# Shaping a minibinder against a Sphingomonas KTSC domain protein

The starting design was a helical, 91-residue minibinder set against the strands, loops and helical surface of a KTSC domain-containing protein from Sphingomonas.

Target: MHAHRPVSSLIEHLVYDEAARTLLVTFRAGRRYLYRDVPHATYDALVAAPSVGSYFNAAVRDRFECAPADGRRRYPLDERAA

Starting binder: SSPRVELGIRGIQLLIKKGFSEKEIIDILIFLTGDEEIKETAKKLAESAMKGELSEEEAEKFFESLSDSDFEFFIFALLPPDAEEYLEENQ

Modelled complex:
């Protein structure tokens, strides 16, 4: 597990799991997304980038499958939110 | 205006309601585009929205320029977690 809090107006927190090859991104407004099959070198480059947001947009956002990992989602979902 | 433009405007208004600054809103919007002209539109849109004088023309220019992927990313990743409740209010 590797964690990073970049100086970014868009990305609050990054957590990379090398064993799972997953990148958990927490956006500043509070949404969280888990990106799958992310190479460790991609995470290293992201953390080292002059602009983490710009690098994320160019190299991560549309390059890997992702799913919501927002802690506000529950099992089961609210019955009235179909 | 189109449903995309209406939803985009509501998203900006939600950010303002949640206390986001003009700079933070600009950064969110310019993140979604690589086009310099559209970035200038985003700056004007954010400035106008903060004043309560949001231009539908500028909103249309900005949000219609986005791919479906970029627009969905704005709505589902860059807006606050309670955005679903806020946006569902108008279904």
């Amino acid at each position: 597990m590797h964690a990073h809090r970049p100086v970014s107006s868009l990305i609050e927190h990054l957590v990379y799991d090398e064993a799972a090859r997953t990148l958990l991104v927490t956006f500043r407004a509070g949404r969280r997304y888990l990106y799958r099959d992310v190479p460790h070198a991609t995470y290293d480059a992201l953390v080292a980038a002059p602009s983490v947001g710009s690098y994320f947009n160019a190299a991560v956002r549309d390059r890997f499958e992702c799913a919501p990992a927002d802690g506000r989602r529950r099992y089961p979902l609210d019955e009235r939110a179909a | 205006s189109s449903p995309r433009v209406e939803l985009g405007i509501r998203g900006i208004q939600l950010l303002i309601k949640k206390g986001f600054s003009e700079k933070e809103i600009i950064d969110i919007l310019i993140f979604l585009t690589g086009d310099e002209e559209i970035k200038e539109t985003a700056k004007k849109l954010a400035e106008s929205a903060m004043k309560g004088e949001l231009s539908e023309e500028e909103a249309e220019k900005f949000f219609e320029s986005l791919s479906d992927s970029d627009f969905e990313f704005f709505i589902f990743a860059l807006l606050p977690p309670d955005a679903e409740e806020y946006l569902e209010e108008n279904q």

Binder helix 2 lay against target S9, L10, R28, G53 and N57. Helix 5 covered target F27, Y33 and F56 and reached R61 and D62, while the following loop and helix 6 ran along target A29, G30 and R31. Every structure and binding outcome here was computed, not measured. Each variant was built on the baseline, the best design up to that point, and compared with it. Substitutions always refer to the binder.

## Helices 2 and 5 and their flanks

The first variant combined F31Y and D70W. Binder F31 had packed on target L10, G53 and N57, and D70 had formed a salt bridge with target R61. Introducing the pair greatly decreased predicted affinity, and no reliable pose emerged. Either a buried hydroxyl or the loss of the charge pair could have been responsible.

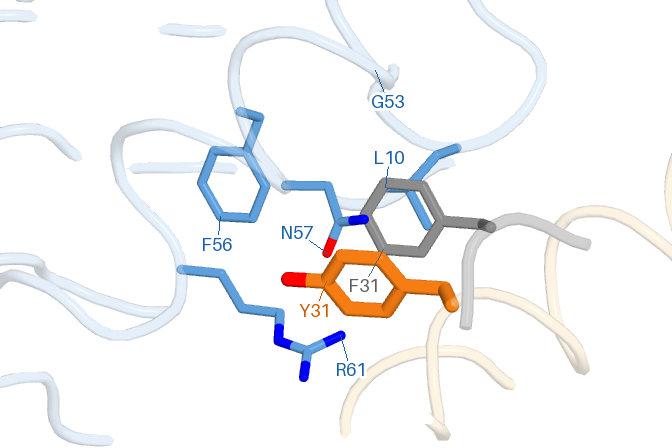
F31Y near target L10, G53 and N57, with the old side chain gray, the new one orange and target residues blue. Here and below, any dashes link polar atoms that lie close in one sampled model; a bond that most other predictions lack is treated as absent in the text.

Next came L78A and D82E. Binder L78 had rested on target F27, while D82 had no steady contact. Engineered into the baseline, these substitutions tightened predicted binding, and both were kept. A78 only grazed target L10 and A29, but the pose shifted, bringing binder F20 against target R28 and E24 against target S9. The smaller side chain may have let the binder settle differently.

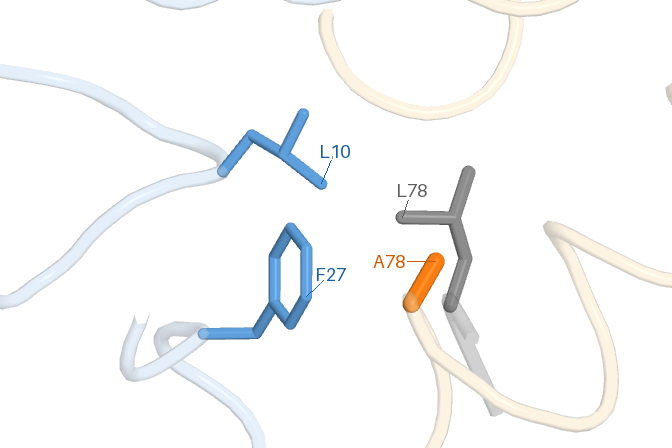
L78A beside target L10 and F27.

F76D and A78I followed. Binder F76 had made backbone hydrogen bonds to target R31 and Y33, and A78 had only those light contacts. Predicted binding after the change was reduced. D76 kept the bonds and reached target R74 and Y75, and I78 packed on target L10, while binder E24 left target S9. These contacts did not clearly explain the decline.

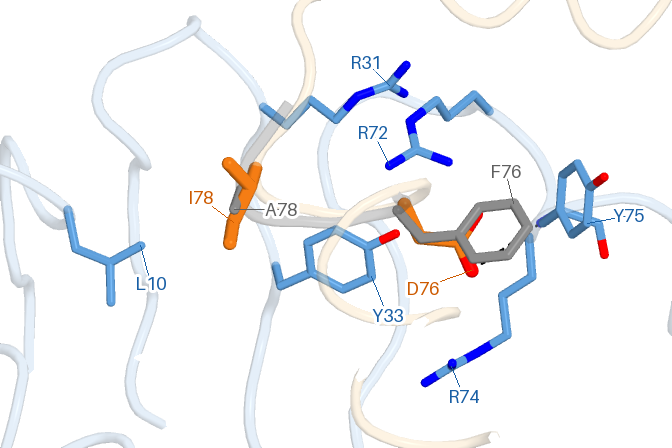
F76D and A78I with target L10, R31, Y33, R74 and Y75.

Another variant carried F20W, I28L and E85K. Binder F20 had packed on target R28 and A29, I28 had brushed target S9, and E85 had no stable partner. Per the model, binding moved sharply downward. No dependable pose was found; the larger tryptophan may have fitted poorly, but it was not tested alone.

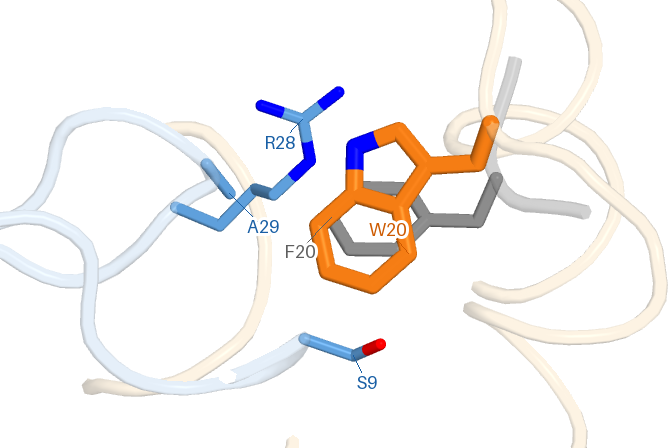
F20W near target S9, R28 and A29.

F73L was paired with E89V. Binder F73 had sat among target L10, F27, F56 and R61, whereas E89 made no lasting contact. Introducing them decreased predicted affinity severely and left the pose uncertain. Leucine plausibly could not fill the space occupied by the aromatic ring.

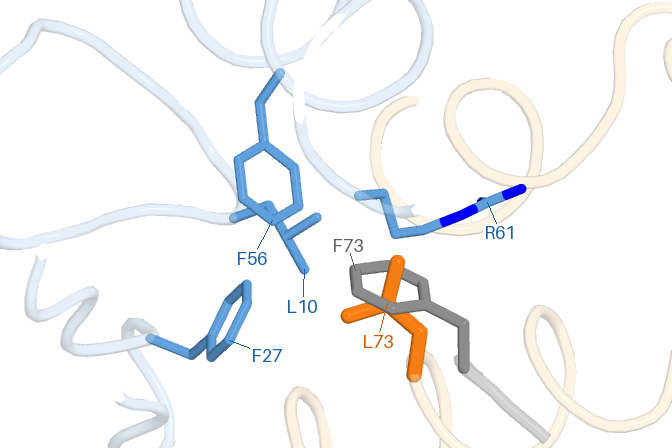
F73L among target L10, F27, F56 and R61.

R4Y, A77L and P81I came together. Binder A77 had packed on target F27 and Y33, and P81 on target R31; R4 had no regular contact. The substitutions greatly loosened modelled binding. L77 touched target F27 and A29, I81 lost steady contact, and binder F76 lost its bond to target Y33. Extra bulk at 77 may have disturbed the fit along the strands.

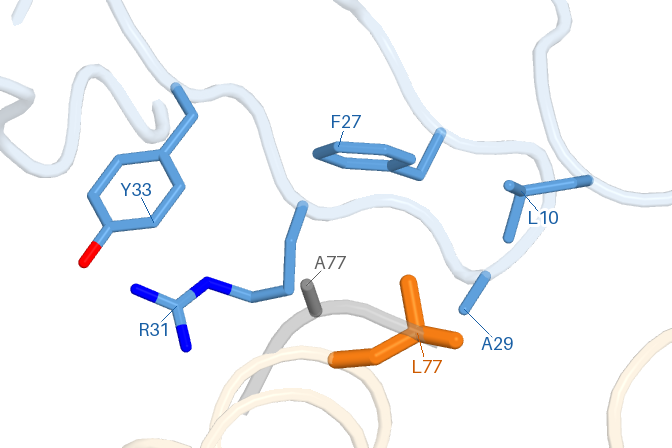
A77L beside target F27, A29 and Y33.

## Positions 31 and 76 and their surroundings

E24N and F31I both altered helix 2. Binder E24 had touched target S9 and formed a salt bridge with R28, while F31 had packed on target L10, G53 and S54. Predicted binding after this pair improved, and the variant became the baseline. N24 hydrogen-bonded to target S9 and R28, and I31 packed on target L10, G53 and N57, retaining a backbone bond to N57. A neutral amide can both donate and accept hydrogen bonds, and isoleucine offers compact nonpolar packing; either could have helped.

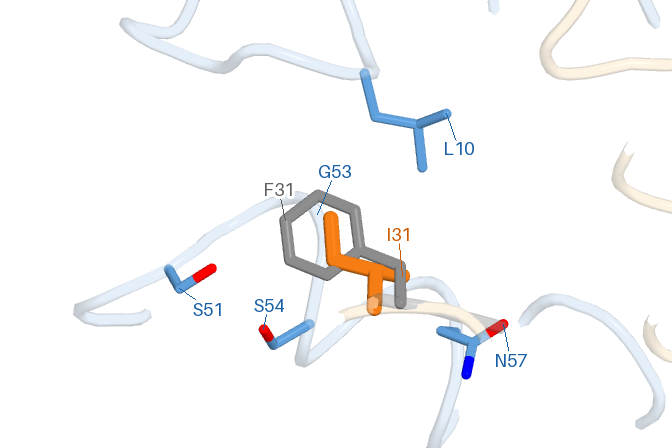
F31I against target L10, G53, S54 and N57.

I31E replaced that isoleucine, alongside A83L at a residue that had grazed target R31. Per the model, binding fell steeply. E31 kept target G53 and the backbone bond but lost its packing on L10 and N57, and binder L83 had no steady contact. A carboxylate probably suited this nonpolar patch poorly.

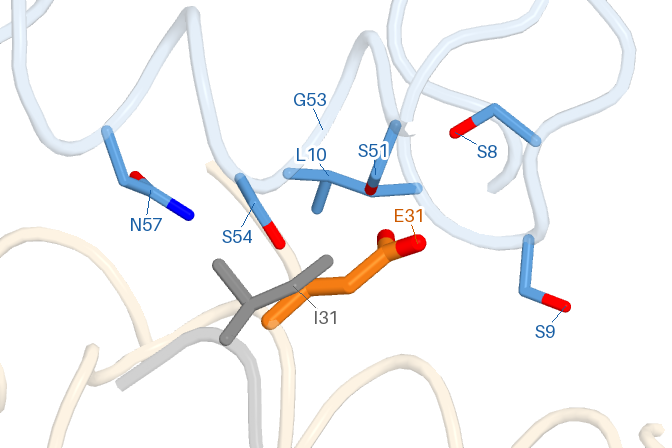
I31E near target L10, G53 and N57.

I31N changed the same residue, together with A77M, where alanine had touched target F27. Introducing both greatly decreased predicted affinity. The pose shifted, N31 packed only on target S54, and M77 reached target L10 and F27. A polar residue at 31 and a bulky one at 77 were both plausible causes.

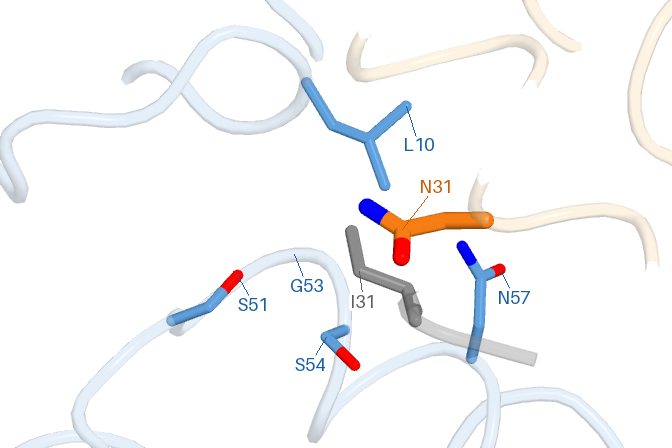
I31N near target L10, G53 and S54.

F76D and A78I then returned with E56Y. Binder F76 still had backbone bonds to target R31 and Y33, A78 lightly touched target L10 and A29, and E56 had no steady contact. Engineered into this baseline, the substitutions tightened predicted binding, and all were carried forward. D76 added a backbone bond with target R72, I78 packed on target L10, and binder K18 and A77 gained target A29 and Y33, respectively. Y56 made no lasting contact. Since the same pair had fared worse earlier, its effect apparently depended on the altered helix 2, on Y56, or on both.

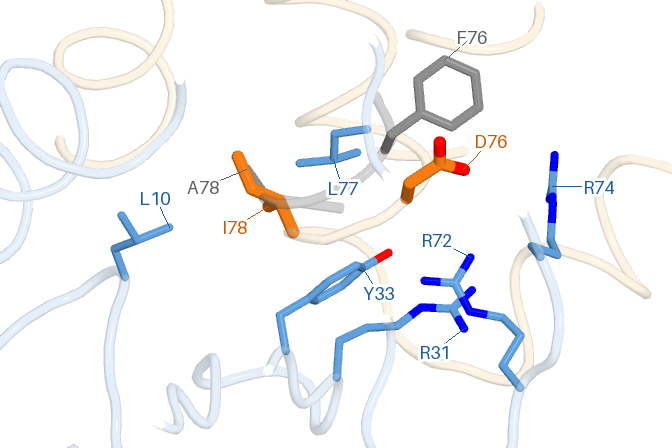
F76D and A78I with target L10, R31, Y33 and R72.

I31F and D76H were applied next, to the residue packing on target L10, G53 and N57 and the one bonded to target R31, Y33 and R72. Predicted binding was greatly reduced. F31 lost the packing on target N57, and H76 lost the bond to target R72. Phenylalanine had served at 31 before, so losing an acid near target arginines may have mattered, though neither change was isolated.

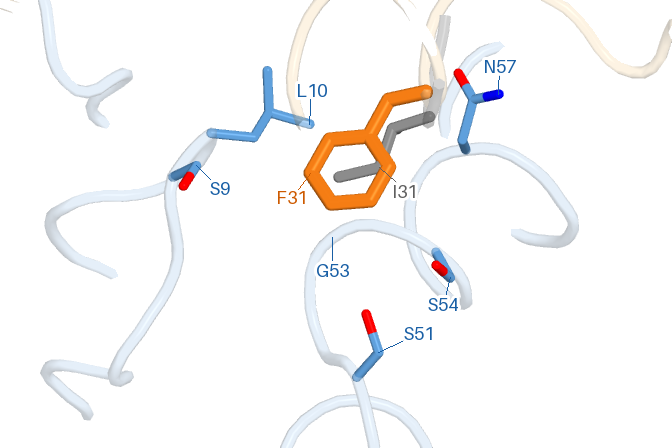
I31F beside target L10, G53 and N57.

## The loops and rim of the interface

L32M, E72D and L79K formed the next variant. Binder L32 had brushed target N57 and R61, E72 had brushed target L77, and L79 had made a backbone bond to target R31. Per the model, binding dropped sharply. The pose was unreliable, leaving the cause unclear, although lysine near target R31 could have been repelled.

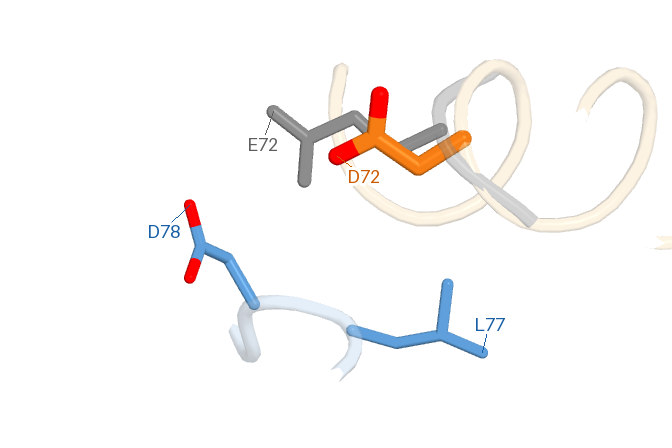
E72D near target L77 and D78, with the variant laid onto the earlier design's pose.

F20L and P81G changed residues that had packed on target R28 and A29, and on target G30, respectively. Introducing them greatly decreased predicted affinity. L20 lost steady contact, G81 only skimmed target R31 and R72, and binder N24 lost its bond to target R28. Leucine's smaller surface and glycine's flexibility may both have contributed.

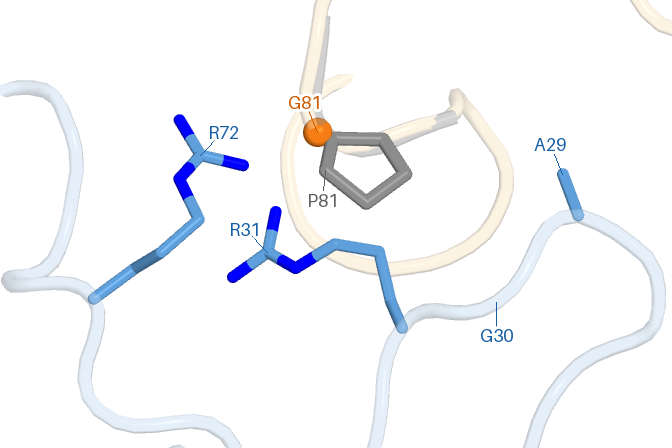
P81G near target G30, R31 and R72.

S67D, P80Y and E84Q followed. Binder P80 had packed on target A29, E84 had formed salt bridges with target R31 and R72, and S67 had no stable partner. The substitutions loosened modelled binding drastically. Y80 reached target R31, R73 and Y75, but Q84 could form no salt bridges, and binder D76 and A77 lost target Y33. The new tyrosine contacts apparently did not compensate.

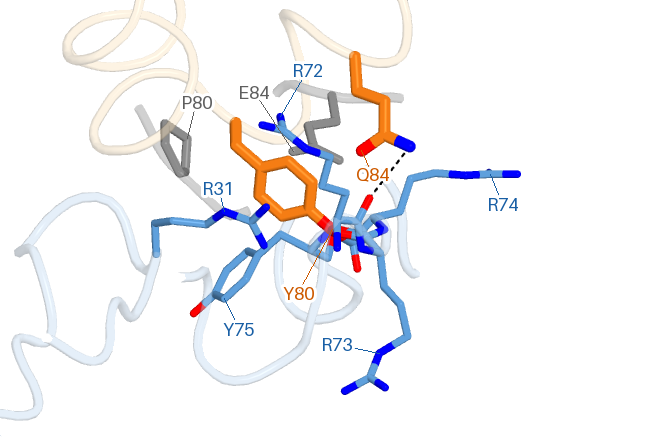
P80Y and E84Q with target R31, R72, R73 and Y75, the old binder laid onto the new pose.

K23N and N24W altered a residue that had grazed target S9 and one that had hydrogen-bonded to target S9 and R28. Predicted binding afterward was reduced. N23 had no steady contact; W24 packed on both target residues and bonded to the S9 backbone, but not to R28. A polar partner may suit that arginine better.

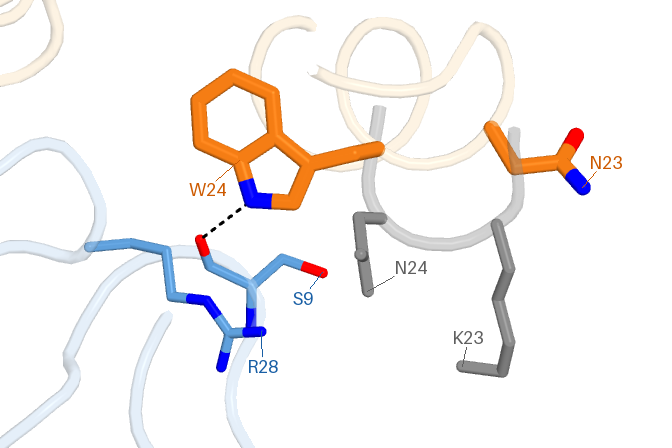
N24W and K23N beside target S9 and R28.

D27Q and I28H changed two residues that had packed on target S9, with D27 also hydrogen-bonding to it. Per the model, binding moved far downward, and no trustworthy pose remained. The longer glutamine or the more polar histidine may have disrupted the fit against this loop.

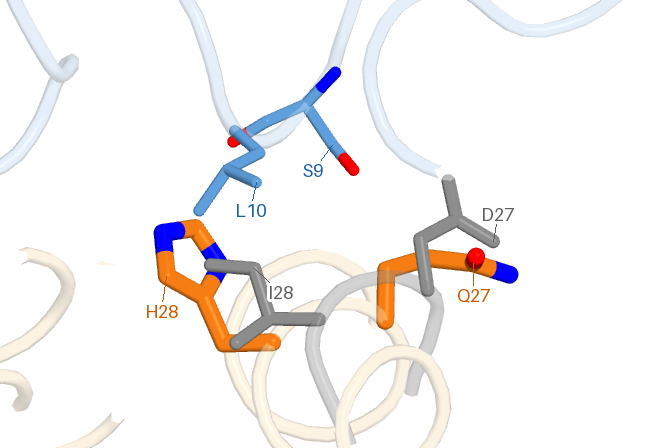
I28H and D27Q near target S9 and L10.

S69D came with L79I. Binder S69 had hydrogen-bonded to target R61 and D62, and L79 had held a backbone bond to target R31. Introducing the pair greatly decreased predicted affinity. Both new residues made only glancing contacts, and those bonds disappeared. Aspartate lacks serine's hydroxyl donor and may have been repelled by target D62.

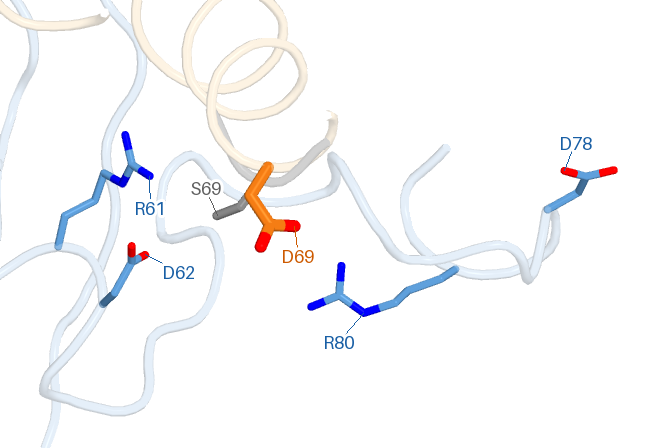
S69D near target R61 and D62.

S69A changed the same hydrogen-bonding serine, along with P80A, where proline had rested on target A29. The substitutions greatly loosened predicted binding. A69 merely brushed target R61 and D62, and A80 brushed target R31. Binder D76 and A77 lost target Y33, and I78 lost target L10. Removing the hydroxyl, relaxing the loop, or both could have accounted for this.

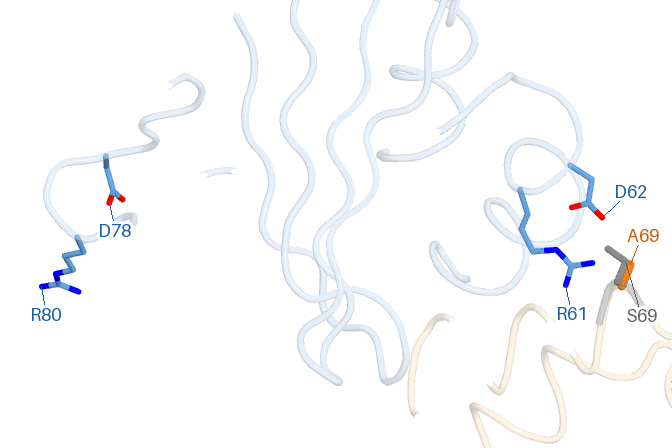
S69A near target R61 and D62.

## The complete interface

The best design carried E24N, F31I, E56Y, F76D, L78I and D82E relative to the start. It had a confidently modelled interface and was predicted to bind far better than the starting design.

Final binder: SSPRVELGIRGIQLLIKKGFSEKNIIDILIILTGDEEIKETAKKLAESAMKGELSYEEAEKFFESLSDSDFEFFIDAILPPEAEEYLEENQ

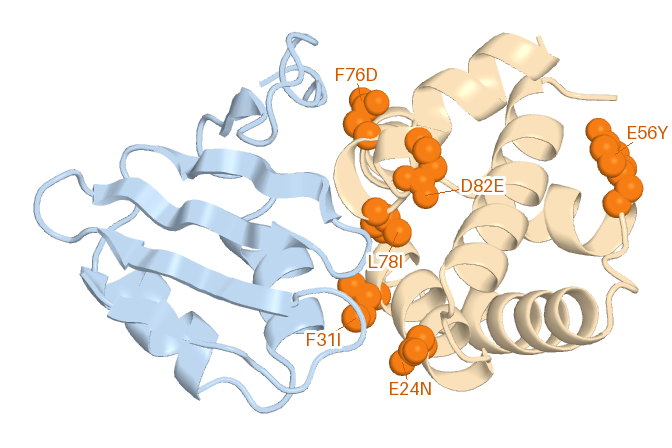
The final complex, with the target pale blue, the binder pale orange and side chains that differ from the start as orange spheres.

Because substitutions always came in groups, preferences at single positions remained inferences. The predictions favored a nonpolar center: binder F73 among target L10, F27, F56 and R61, I31 against target L10, G53 and N57, and a small A77 over target F27 and Y33. Binder I78 on target L10 and D76 near target R72 were favored only in the company of N24, I31 and Y56.

Around that center, the predictions favored hydrogen-bonding side chains, with binder N24 and D27 at the target S9 loop and S69 at target R61 and D62. Acidic D70 and E84 paired with target arginines, while binder F20, P80 and P81 covered the target turn from R28 to G30, supported by backbone bonds from positions 76 and 79. The predictions argued against polar or charged residues at 31, bulk at 77, and replacing the aromatic ring at 73, the hydroxyl at 69 or the prolines at 80 and 81.